# Shaping an antibody Fv against TcaA

The starting design was an antibody Fv modelled against TcaA, the teicoplanin resistance associated membrane protein of Staphylococcus aureus.

Target: MKNKLIEFFAGYSLANNAAFNQSDFDFVSSYIKKGSSFYDDVKKRVSKGSLMMISSPQIIDAEKHGDKITATVRLINENGKQVDKEYELEQGSQDRLQLIKTSEK

Starting design: VH: QVQLQESGPGLVAPSQSLSITCTVSGFSISYIPINWVRQPPGKGLEWLGMIFPGGATTYNSALKSRLSISKDNSKSQVFLKMNSLHTDDTARYYCARTGEEGILYWGQGTTVTVSS VL: DIVLTQSPASLSASVGETVTITCRASGNIDEDLAWYQQKQGKSPQLLVYYASELKDGVPSRFSGSGSGTQYSLKINSLQPDDFGSYYCQHHDYIFTFGGGTKLEIK

This is the structural model for those sequences.
């Protein structure tokens, strides 16, 4: 599970930053569960240019509860500051991971 | 074990198209962007482009008009196509997975010679 | 797009010497810079990431440094195995390589 989360966040961080740099939500859309409030929030932020950047993601902690995974990720944000964010992921069919929620820790 | 293996035509005539397949194992291209990089003989590394898990692509702006990257997640394969080949396109072609911090993990590469 | 200017393009040095290779970015890259070593006929191998972090297993005689637009790779006490080419790399939604430095035995 930890290796899969590391792969996920490595790809997600690059895709997220590409989406904002290119003003194109499709770069990141596959990482986020369609229908979640987070999906709509990120799509809106990209369209408005309300910058949200992710650098150097490091998995600090992770817990699995059924089909949901909570991960604490240490990252550098758009202001150049190190922050810890909590992400909720849903594990769907064929163990596909998608983000559904994030919050500050 | 993470592995990337390139498979290409070896020799191609000028003005034709190049197609190279990258087959991966030990990780999922459903989460990991894949890069293409080339290296002409005796010269440096040149990034060609990247495909993101959802299918969105970015390309080297100098080569963008001739490049197309696509993939098939079910086969764990990524494809590079380059049109209108010139002898300057002779190079070793690599696919590379993107790791944390944008670090690249490279395949062996495959040599493509463009010659009449 | 960020351009990386790497210098020198080639360098001759003797075993035991210390060499420094530089990489200048056309804009601030916030230490998102990696260094790769490529031996003839082989794929590039990571040495340093995030400007100064050594990959596990890389000898401590390698060190990376820099910030903003100016970065360097230093190799102390050159060994025969250190000869080859070195590339700096930056990334965001595109990837960029420096032009390379060929390190040859004197």
């Amino acid at each position: 599970m930890k290796n899969k989360l590391i792969e996920f966040f490595a790809g997600y961080s690059l895709a997220n930053n590409a989406a904002f740099n290119q003003s194109d939500f499709d770069f990141v859309s596959s990482y986020i569960k369609k229908g979640s409030s987070f999906y709509d929030d990120v799509k809106k932020r990209v369209s408005k240019g309300s910058l949200m950047m992710i650098s150097s993601p490091q998995i600090i902690d992770a817990e699995k509860h059924g089909d949901k995974i909570t991960a604490t990720v240490r990252l550098i944000n758009e202001n150049g500051k190190q922050v810890d964010k909590e992400y909720e992921l849903e594990q769907g069919s064929q163990d596909r991971l998608q983000l559904i929620k994030t919050s500050e820790k | 074990q993470v592995q990337l293996q390139e498979s290409g035509p070896g020799l191609v005539a000028p003005s034709q198209s190049l197609s190279i397949t990258c087959t991966v194992s030990g990780f999922s291209i459903s989460y990991i962007p894949i890069n293409w990089v080339r290296q002409p003989p005796g010269k440096g590394l040149e990034w060609l482009g990247m495909i993101f898990p959802g299918g969105a692509t970015t390309y080297n702006s100098a080569l963008k008009s001739r490049l197309s990257i696509s993939k098939d997640n079910s086969k764990s394969q990524v494809f590079l196509k380059m049109n209108s080949l010139h002898t300057d396109d002779t190079a070793r072609y690599y696919c590379a997975r993107t790791g944390e911090e944008g670090i690249l993990y490279w395949g062996q590469g495959t040599t493509v010679t463009v010659s009449s | 797009d960020i351009v990386l200017t790497q210098s020198p393009a080639s360098l001759s040095a003797s075993v035991g010497e210390t060499v420094t290779i530089t990489c200048r970015a056309s804009g601030n890259i916030d230490e998102d810079l990696a260094w790769y070593q490529q031996k003839q006929g082989k794929s590039p191998q990571l040495l340093v990431y995030y400007a100064s972090e050594l990959k596990d297993g890389v000898p401590s005689r390698f060190s990376g440094s820099g910030s903003g637009t100016q970065y360097s790779l230093k190799i102390n006490s050159l060994q025969p195995d250190d000869f080859g080419s070195y590339y700096c790399q930056h990334h965001d939604y595109i990837f960029t390589f420096g032009g390379g430095t060929k390190l040859e035995i004197k």

The Fv sat on a largely helical surface. With each chain numbered sequentially, VH Phe52 lay in a hydrophobic patch around target Leu14 and Phe27, VH Arg97 formed a salt bridge with target Glu7, and VL Tyr93 rested on target Ala18, Asn21 and Gln22.

All structures and outcomes here came from computation, not from an assay. Each round was compared with the best design so far, called the reference.

## The VH loops and the target helices

Round 1 made the replacement VH F52W, where phenylalanine had touched target Leu14, Ala15, Ala18 and Phe27. The call was that predicted binding fell sharply. The variant could not be placed reliably, perhaps because the larger indole did not fit the patch.

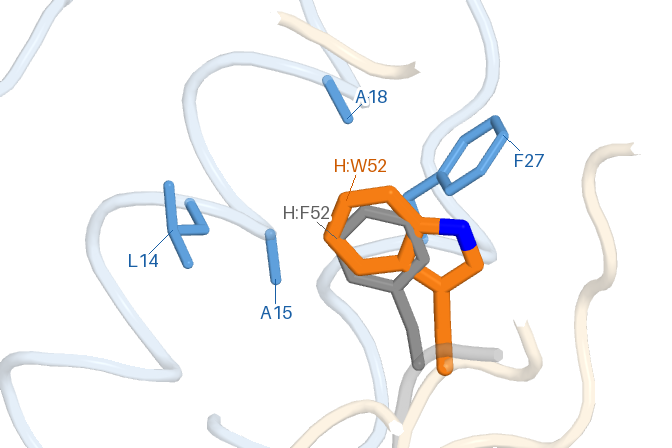
VH F52W, with the old side chain in gray, the new in orange, and target Leu14, Ala15, Ala18 and Phe27 in blue. Each close-up shows one of several predicted models, with close polar atoms joined by dashes; the discussion ignores those that don't recur across predictions.

Round 2 paired VH G26D, at a position without stable contact, with VH R97I, at the salt bridge to target Glu7. According to the model, the pair likely had little effect on binding, and the reference stayed. Neither new residue engaged the target. Shifts elsewhere, including a new contact between VH Glu100 and target Ala10, may have offset the missing charge pair.

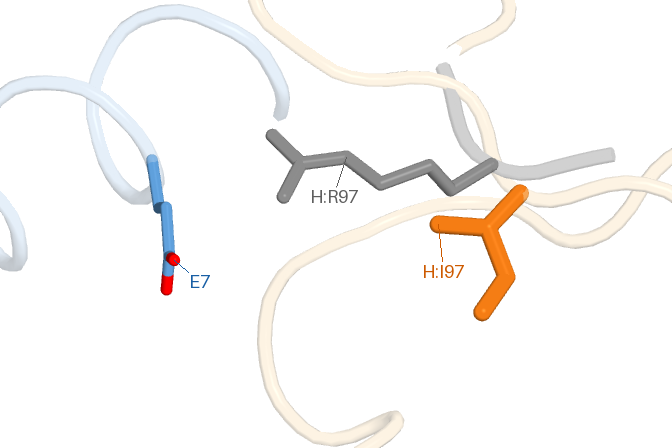
VH R97I beside target Glu7.

Round 3 tried VH P33A, whose proline had lain against target Gly11. The predicted interaction benefited, and this became the reference. Alanine made no lasting contact and VH lost backbone hydrogen bonds to target Ser30 and Tyr31, but VL Asp30 and Asp32 now reached target Ser55. Removing the rigid ring may have let the Fv settle toward its VL side.

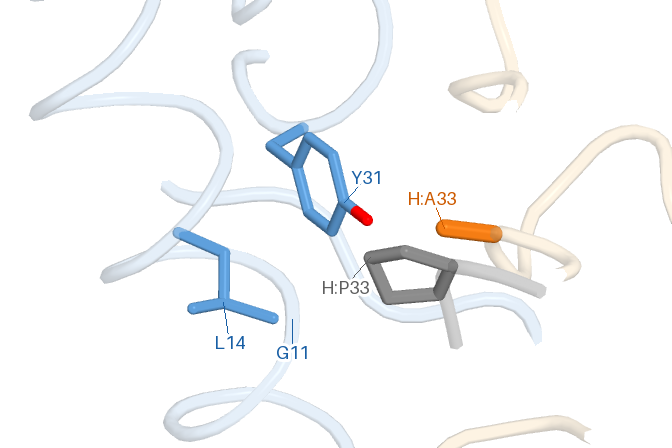
VH P33A with target Gly11, Leu14 and Tyr31.

## Aromatic contacts and their neighbours

Round 4 combined VH T98R with VL Y93K. The threonine had grazed target Glu7 and Leu14, while the tyrosine had covered target Asn17, Ala18 and Asn21. Incorporating both was predicted to reduce affinity greatly. No dependable pose emerged, and the effects of the two new positive charges could not be separated.

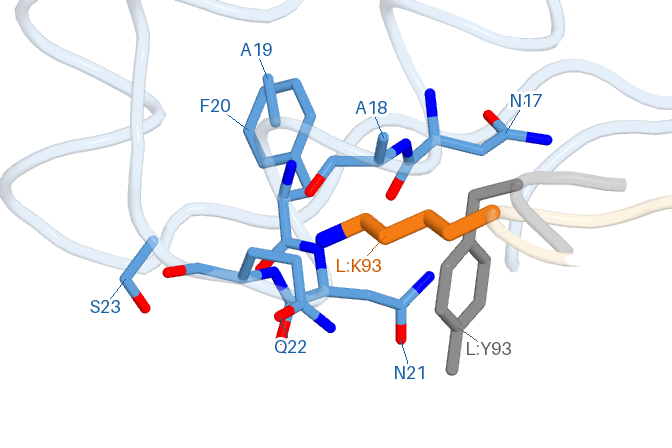
VL Y93K laid onto the earlier pose, with target Asn17 through Ser23.

Round 5 introduced VL Y50T, where the ring had leaned on target Ser56 and Pro57. In the model, this probably left the Fv binding far less tightly. Threonine held no contact, and the hydrogen bond from VL Asp92 to target Asn17 also disappeared. The side chain seemed too short to reach the target loop.

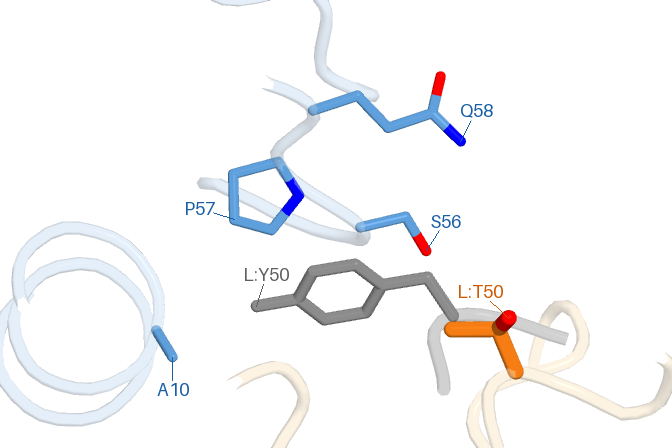
VL Y50T with target Ala10, Ser56, Pro57 and Gln58.

Round 6 joined VH F52L, in the hydrophobic patch, with VL D32G, whose aspartate had hydrogen-bonded to target Ser55 and the backbone of Ser56. The computed verdict was that binding dropped steeply, and the pose became uncertain. Losing the flat ring, losing the hydrogen bonds or loosening the loop with glycine could each have contributed.

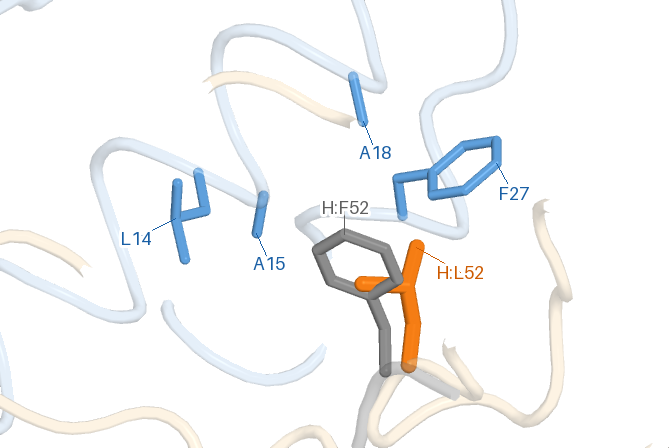
VH F52L laid onto the earlier pose, with target Leu14, Ala15, Ala18 and Phe27.

Round 7 tested VL E31S, whose glutamate had touched target Ile76. The model suggested essentially unchanged binding, so the replacement was not kept. Serine made a backbone hydrogen bond with target Ser56 instead, apparently an even trade.

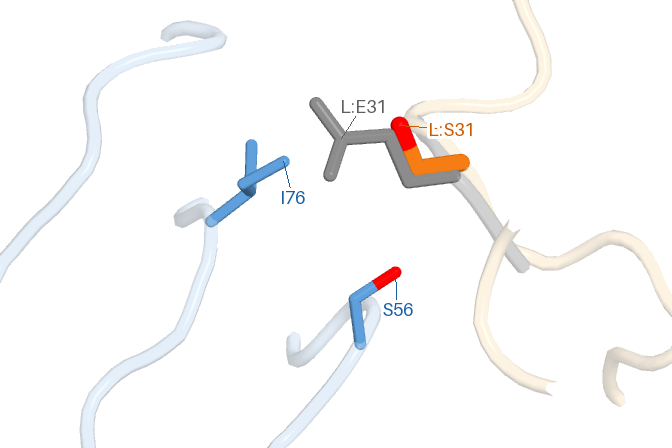
VL E31S with target Ser56 and Ile76.

Round 8 made VH Y31L, where tyrosine had rested on target Arg96, and VH I103L, which had no regular partner. The predicted interaction was about the same, and the reference stood. VH Leu31 still met target Arg96 and VH Leu103 stayed unengaged, suggesting that the arginine contact did not require a ring.

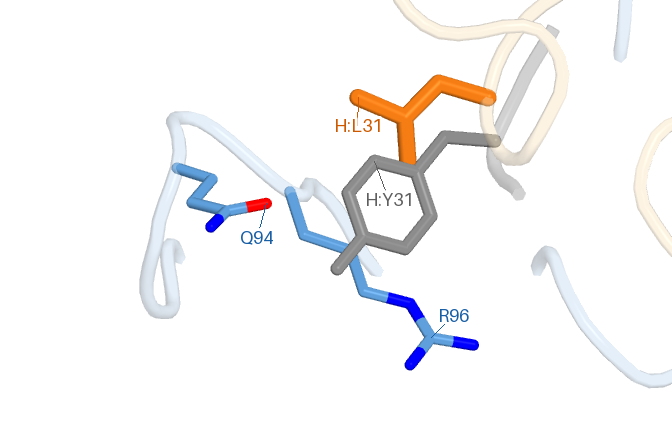
VH Y31L with target Gln94 and Arg96.

## CDR-L3 and CDR-H2 along the helical face

Round 9 coupled VL D30E, whose aspartate had touched target Ser55 and Ile76, with VL Y93P, over target Asn17, Ala18 and Asn21. Together they were expected to cut affinity severely. The complex could not be modelled with confidence. Proline both removed the aromatic surface and constrained the backbone, though the glutamate might have shared the blame.

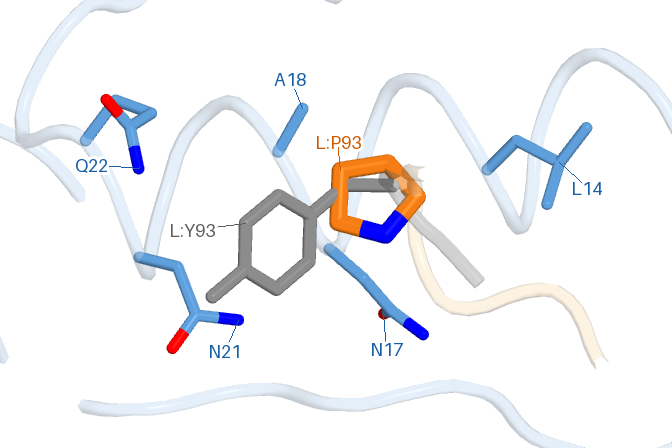
VL Y93P laid onto the earlier pose, with target Leu14, Asn17, Ala18, Asn21 and Gln22.

Round 10 changed that same tyrosine alone, with VL Y93T. The prediction was that the Fv probably held the target much more loosely. No reliable pose remained, plausibly because a small, branched side chain could not cover the helix as the ring had.

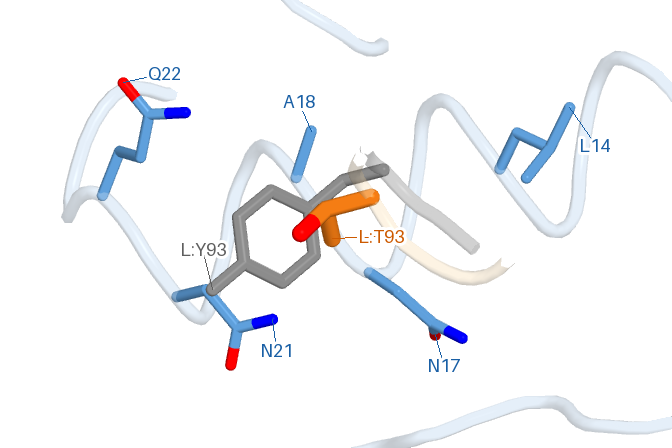
VL Y93T with target Leu14, Asn17, Ala18, Asn21 and Gln22.

Round 11 made VH A56S, where alanine had sat against target Phe27. Here the call was that predicted binding rose, and the variant became the reference. Serine kept the same partner, so the contacts did not explain the gain. A hydroxyl may simply have suited the polar rim of the patch.

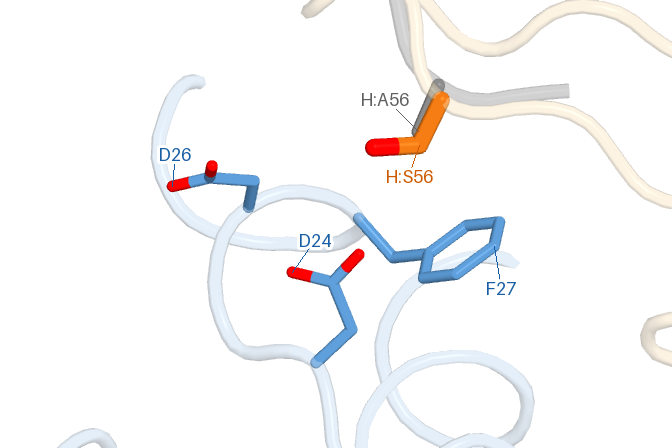
VH A56S with target Asp24, Asp26 and Phe27.

Round 12 tried VL Y93E, again replacing the ring over target Asn17, Ala18 and Asn21. By the model's account, this likely diminished binding greatly. Glutamate still touched target Ala18 and Asn21 and hydrogen-bonded to Asn21 and Gln22, but VL Asp30 lost target Ile76 and VL Asp32 lost target Ser55. The new hydrogen bonds apparently could not substitute for broad packing that kept VL seated.

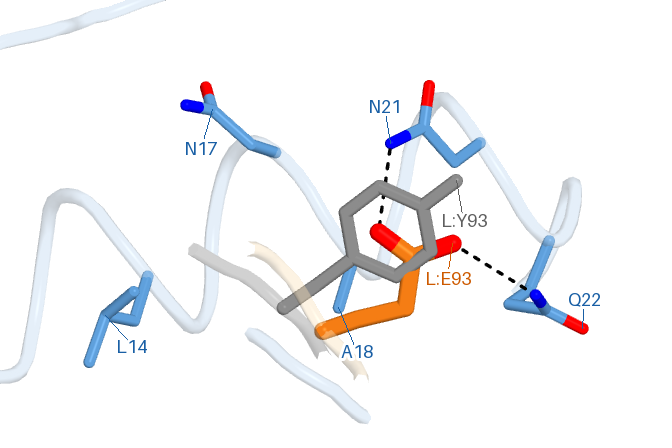
VL Y93E with target Leu14, Asn17, Ala18, Asn21 and Gln22.

Round 13 placed a neutral amide on the same stretch of helix, with VL Y93N. The modelled interaction suffered badly, and no trustworthy pose was found. Since uncharged replacements had also fared poorly, loss of the ring seemed a better explanation than charge.

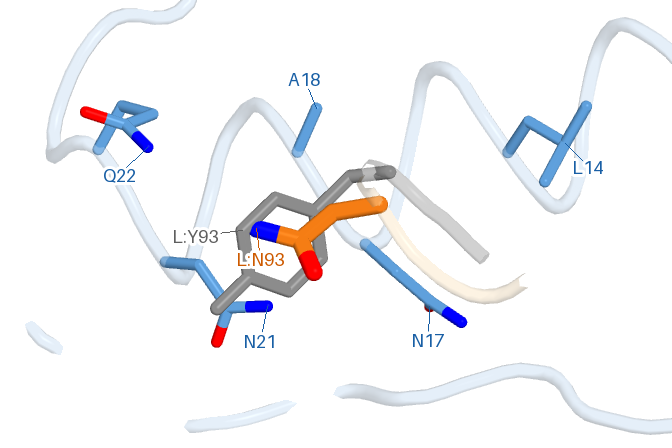
VL Y93N with target Leu14, Asn17, Ala18, Asn21 and Gln22.

## The target strands and the interface rim

Round 14 combined VL D30Y, whose aspartate had touched target Ile76, with VL E53T, whose glutamate had hydrogen-bonded to target Gln58. Incorporating them was predicted to boost affinity, and both entered the reference. Tyrosine spread across target Ile76 and Gly80, while threonine only brushed Gln58. A ring can lie well over the backbone that glycine leaves exposed, but neither replacement was tested alone.

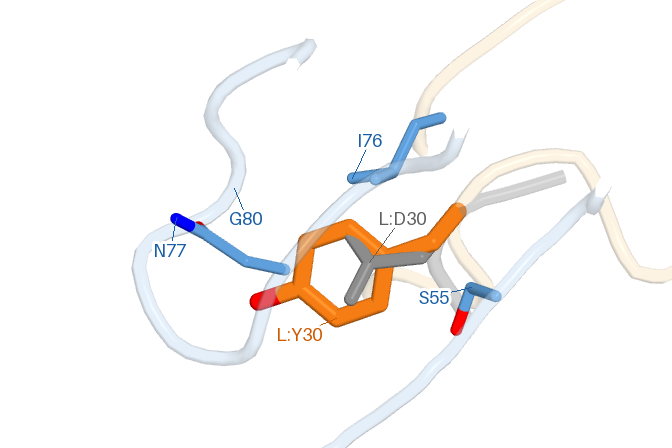
VL D30Y with target Ser55, Ile76, Asn77 and Gly80.

Round 15 paired VH S56P, where serine had met target Phe27, with VH E101G, where glutamate had met target Ala10. As modelled, the pair probably tightened binding, and it was carried forward. Proline touched target Asp26 and Phe27, and glycine scarcely reached Ala10. VL Tyr49 also gained target Ile6, and VL His91 gained target Leu14. A stiffer CDR-H2, a less crowded CDR-H3 or both may have allowed a closer fit.

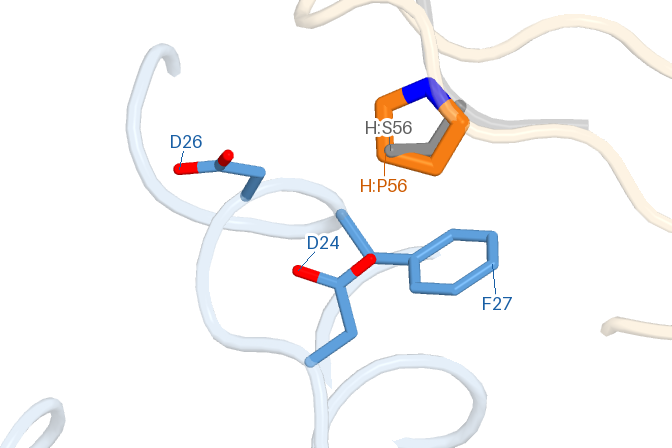
VH S56P with target Asp24, Asp26 and Phe27.

Round 16 tested VL Y50R, replacing the ring on target Ser56 and Pro57. The call was that predicted binding stayed flat, and tyrosine was retained. Arginine lay along target Ser56 and Gln58, while VL Thr53 lost a hydrogen bond it had by then formed with Gln58. Unlike threonine, arginine seemed long enough to preserve contact with this loop.

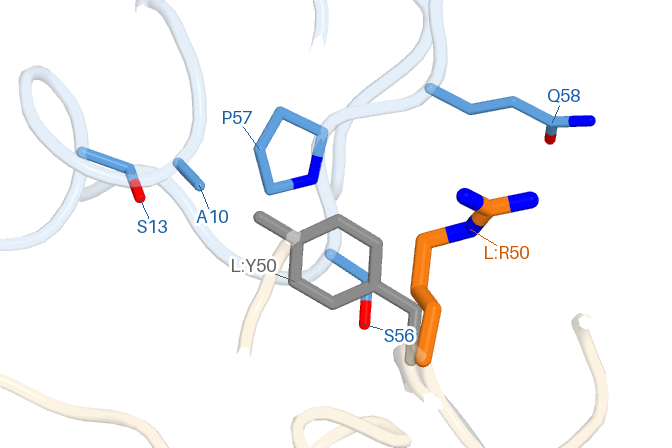
VL Y50R with target Ala10, Ser13, Ser56, Pro57 and Gln58.

## The whole interface

The best design carried VH P33A, A56P (by way of serine) and E101G, with VL D30Y and E53T. Its interface was modelled confidently, and its predicted binding was far better than at the start.

Final design: VH: QVQLQESGPGLVAPSQSLSITCTVSGFSISYIAINWVRQPPGKGLEWLGMIFPGGPTTYNSALKSRLSISKDNSKSQVFLKMNSLHTDDTARYYCARTGEGGILYWGQGTTVTVSS VL: DIVLTQSPASLSASVGETVTITCRASGNIYEDLAWYQQKQGKSPQLLVYYASTLKDGVPSRFSGSGSGTQYSLKINSLQPDDFGSYYCQHHDYIFTFGGGTKLEIK

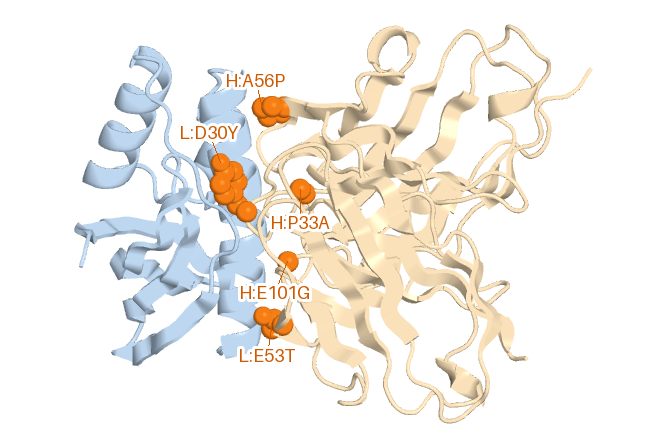
The final complex, with the target in pale blue, the binder in pale orange and side chains that differ from the start as orange spheres.

The predictions favored two aromatic anchors: VH Phe52 among target Leu14, Ala15, Ala18 and Phe27, and VL Tyr93 over target Asn17, Ala18 and Asn21. At the target's Ser55 to Pro57 loop, they favored a long side chain at VL 50, either tyrosine or arginine, alongside the hydrogen-bonding VL Asp32.

Around these anchors, they preferred alanine to proline at VH 33 and serine to alanine at VH 56. Proline at VH 56 with glycine at VH 101 did better still, and tyrosine at VL 30 with threonine at VL 53 also helped, though each was supported only as a pair. VH Tyr31, VL Glu31 and even the VH Arg97 salt bridge appeared replaceable. The predictions argued against tryptophan at VH 52, threonine at VL 50, removing VH Phe52 and VL Asp32 together, and trading the VL Tyr93 ring for a smaller polar side chain, even one that added hydrogen bonds.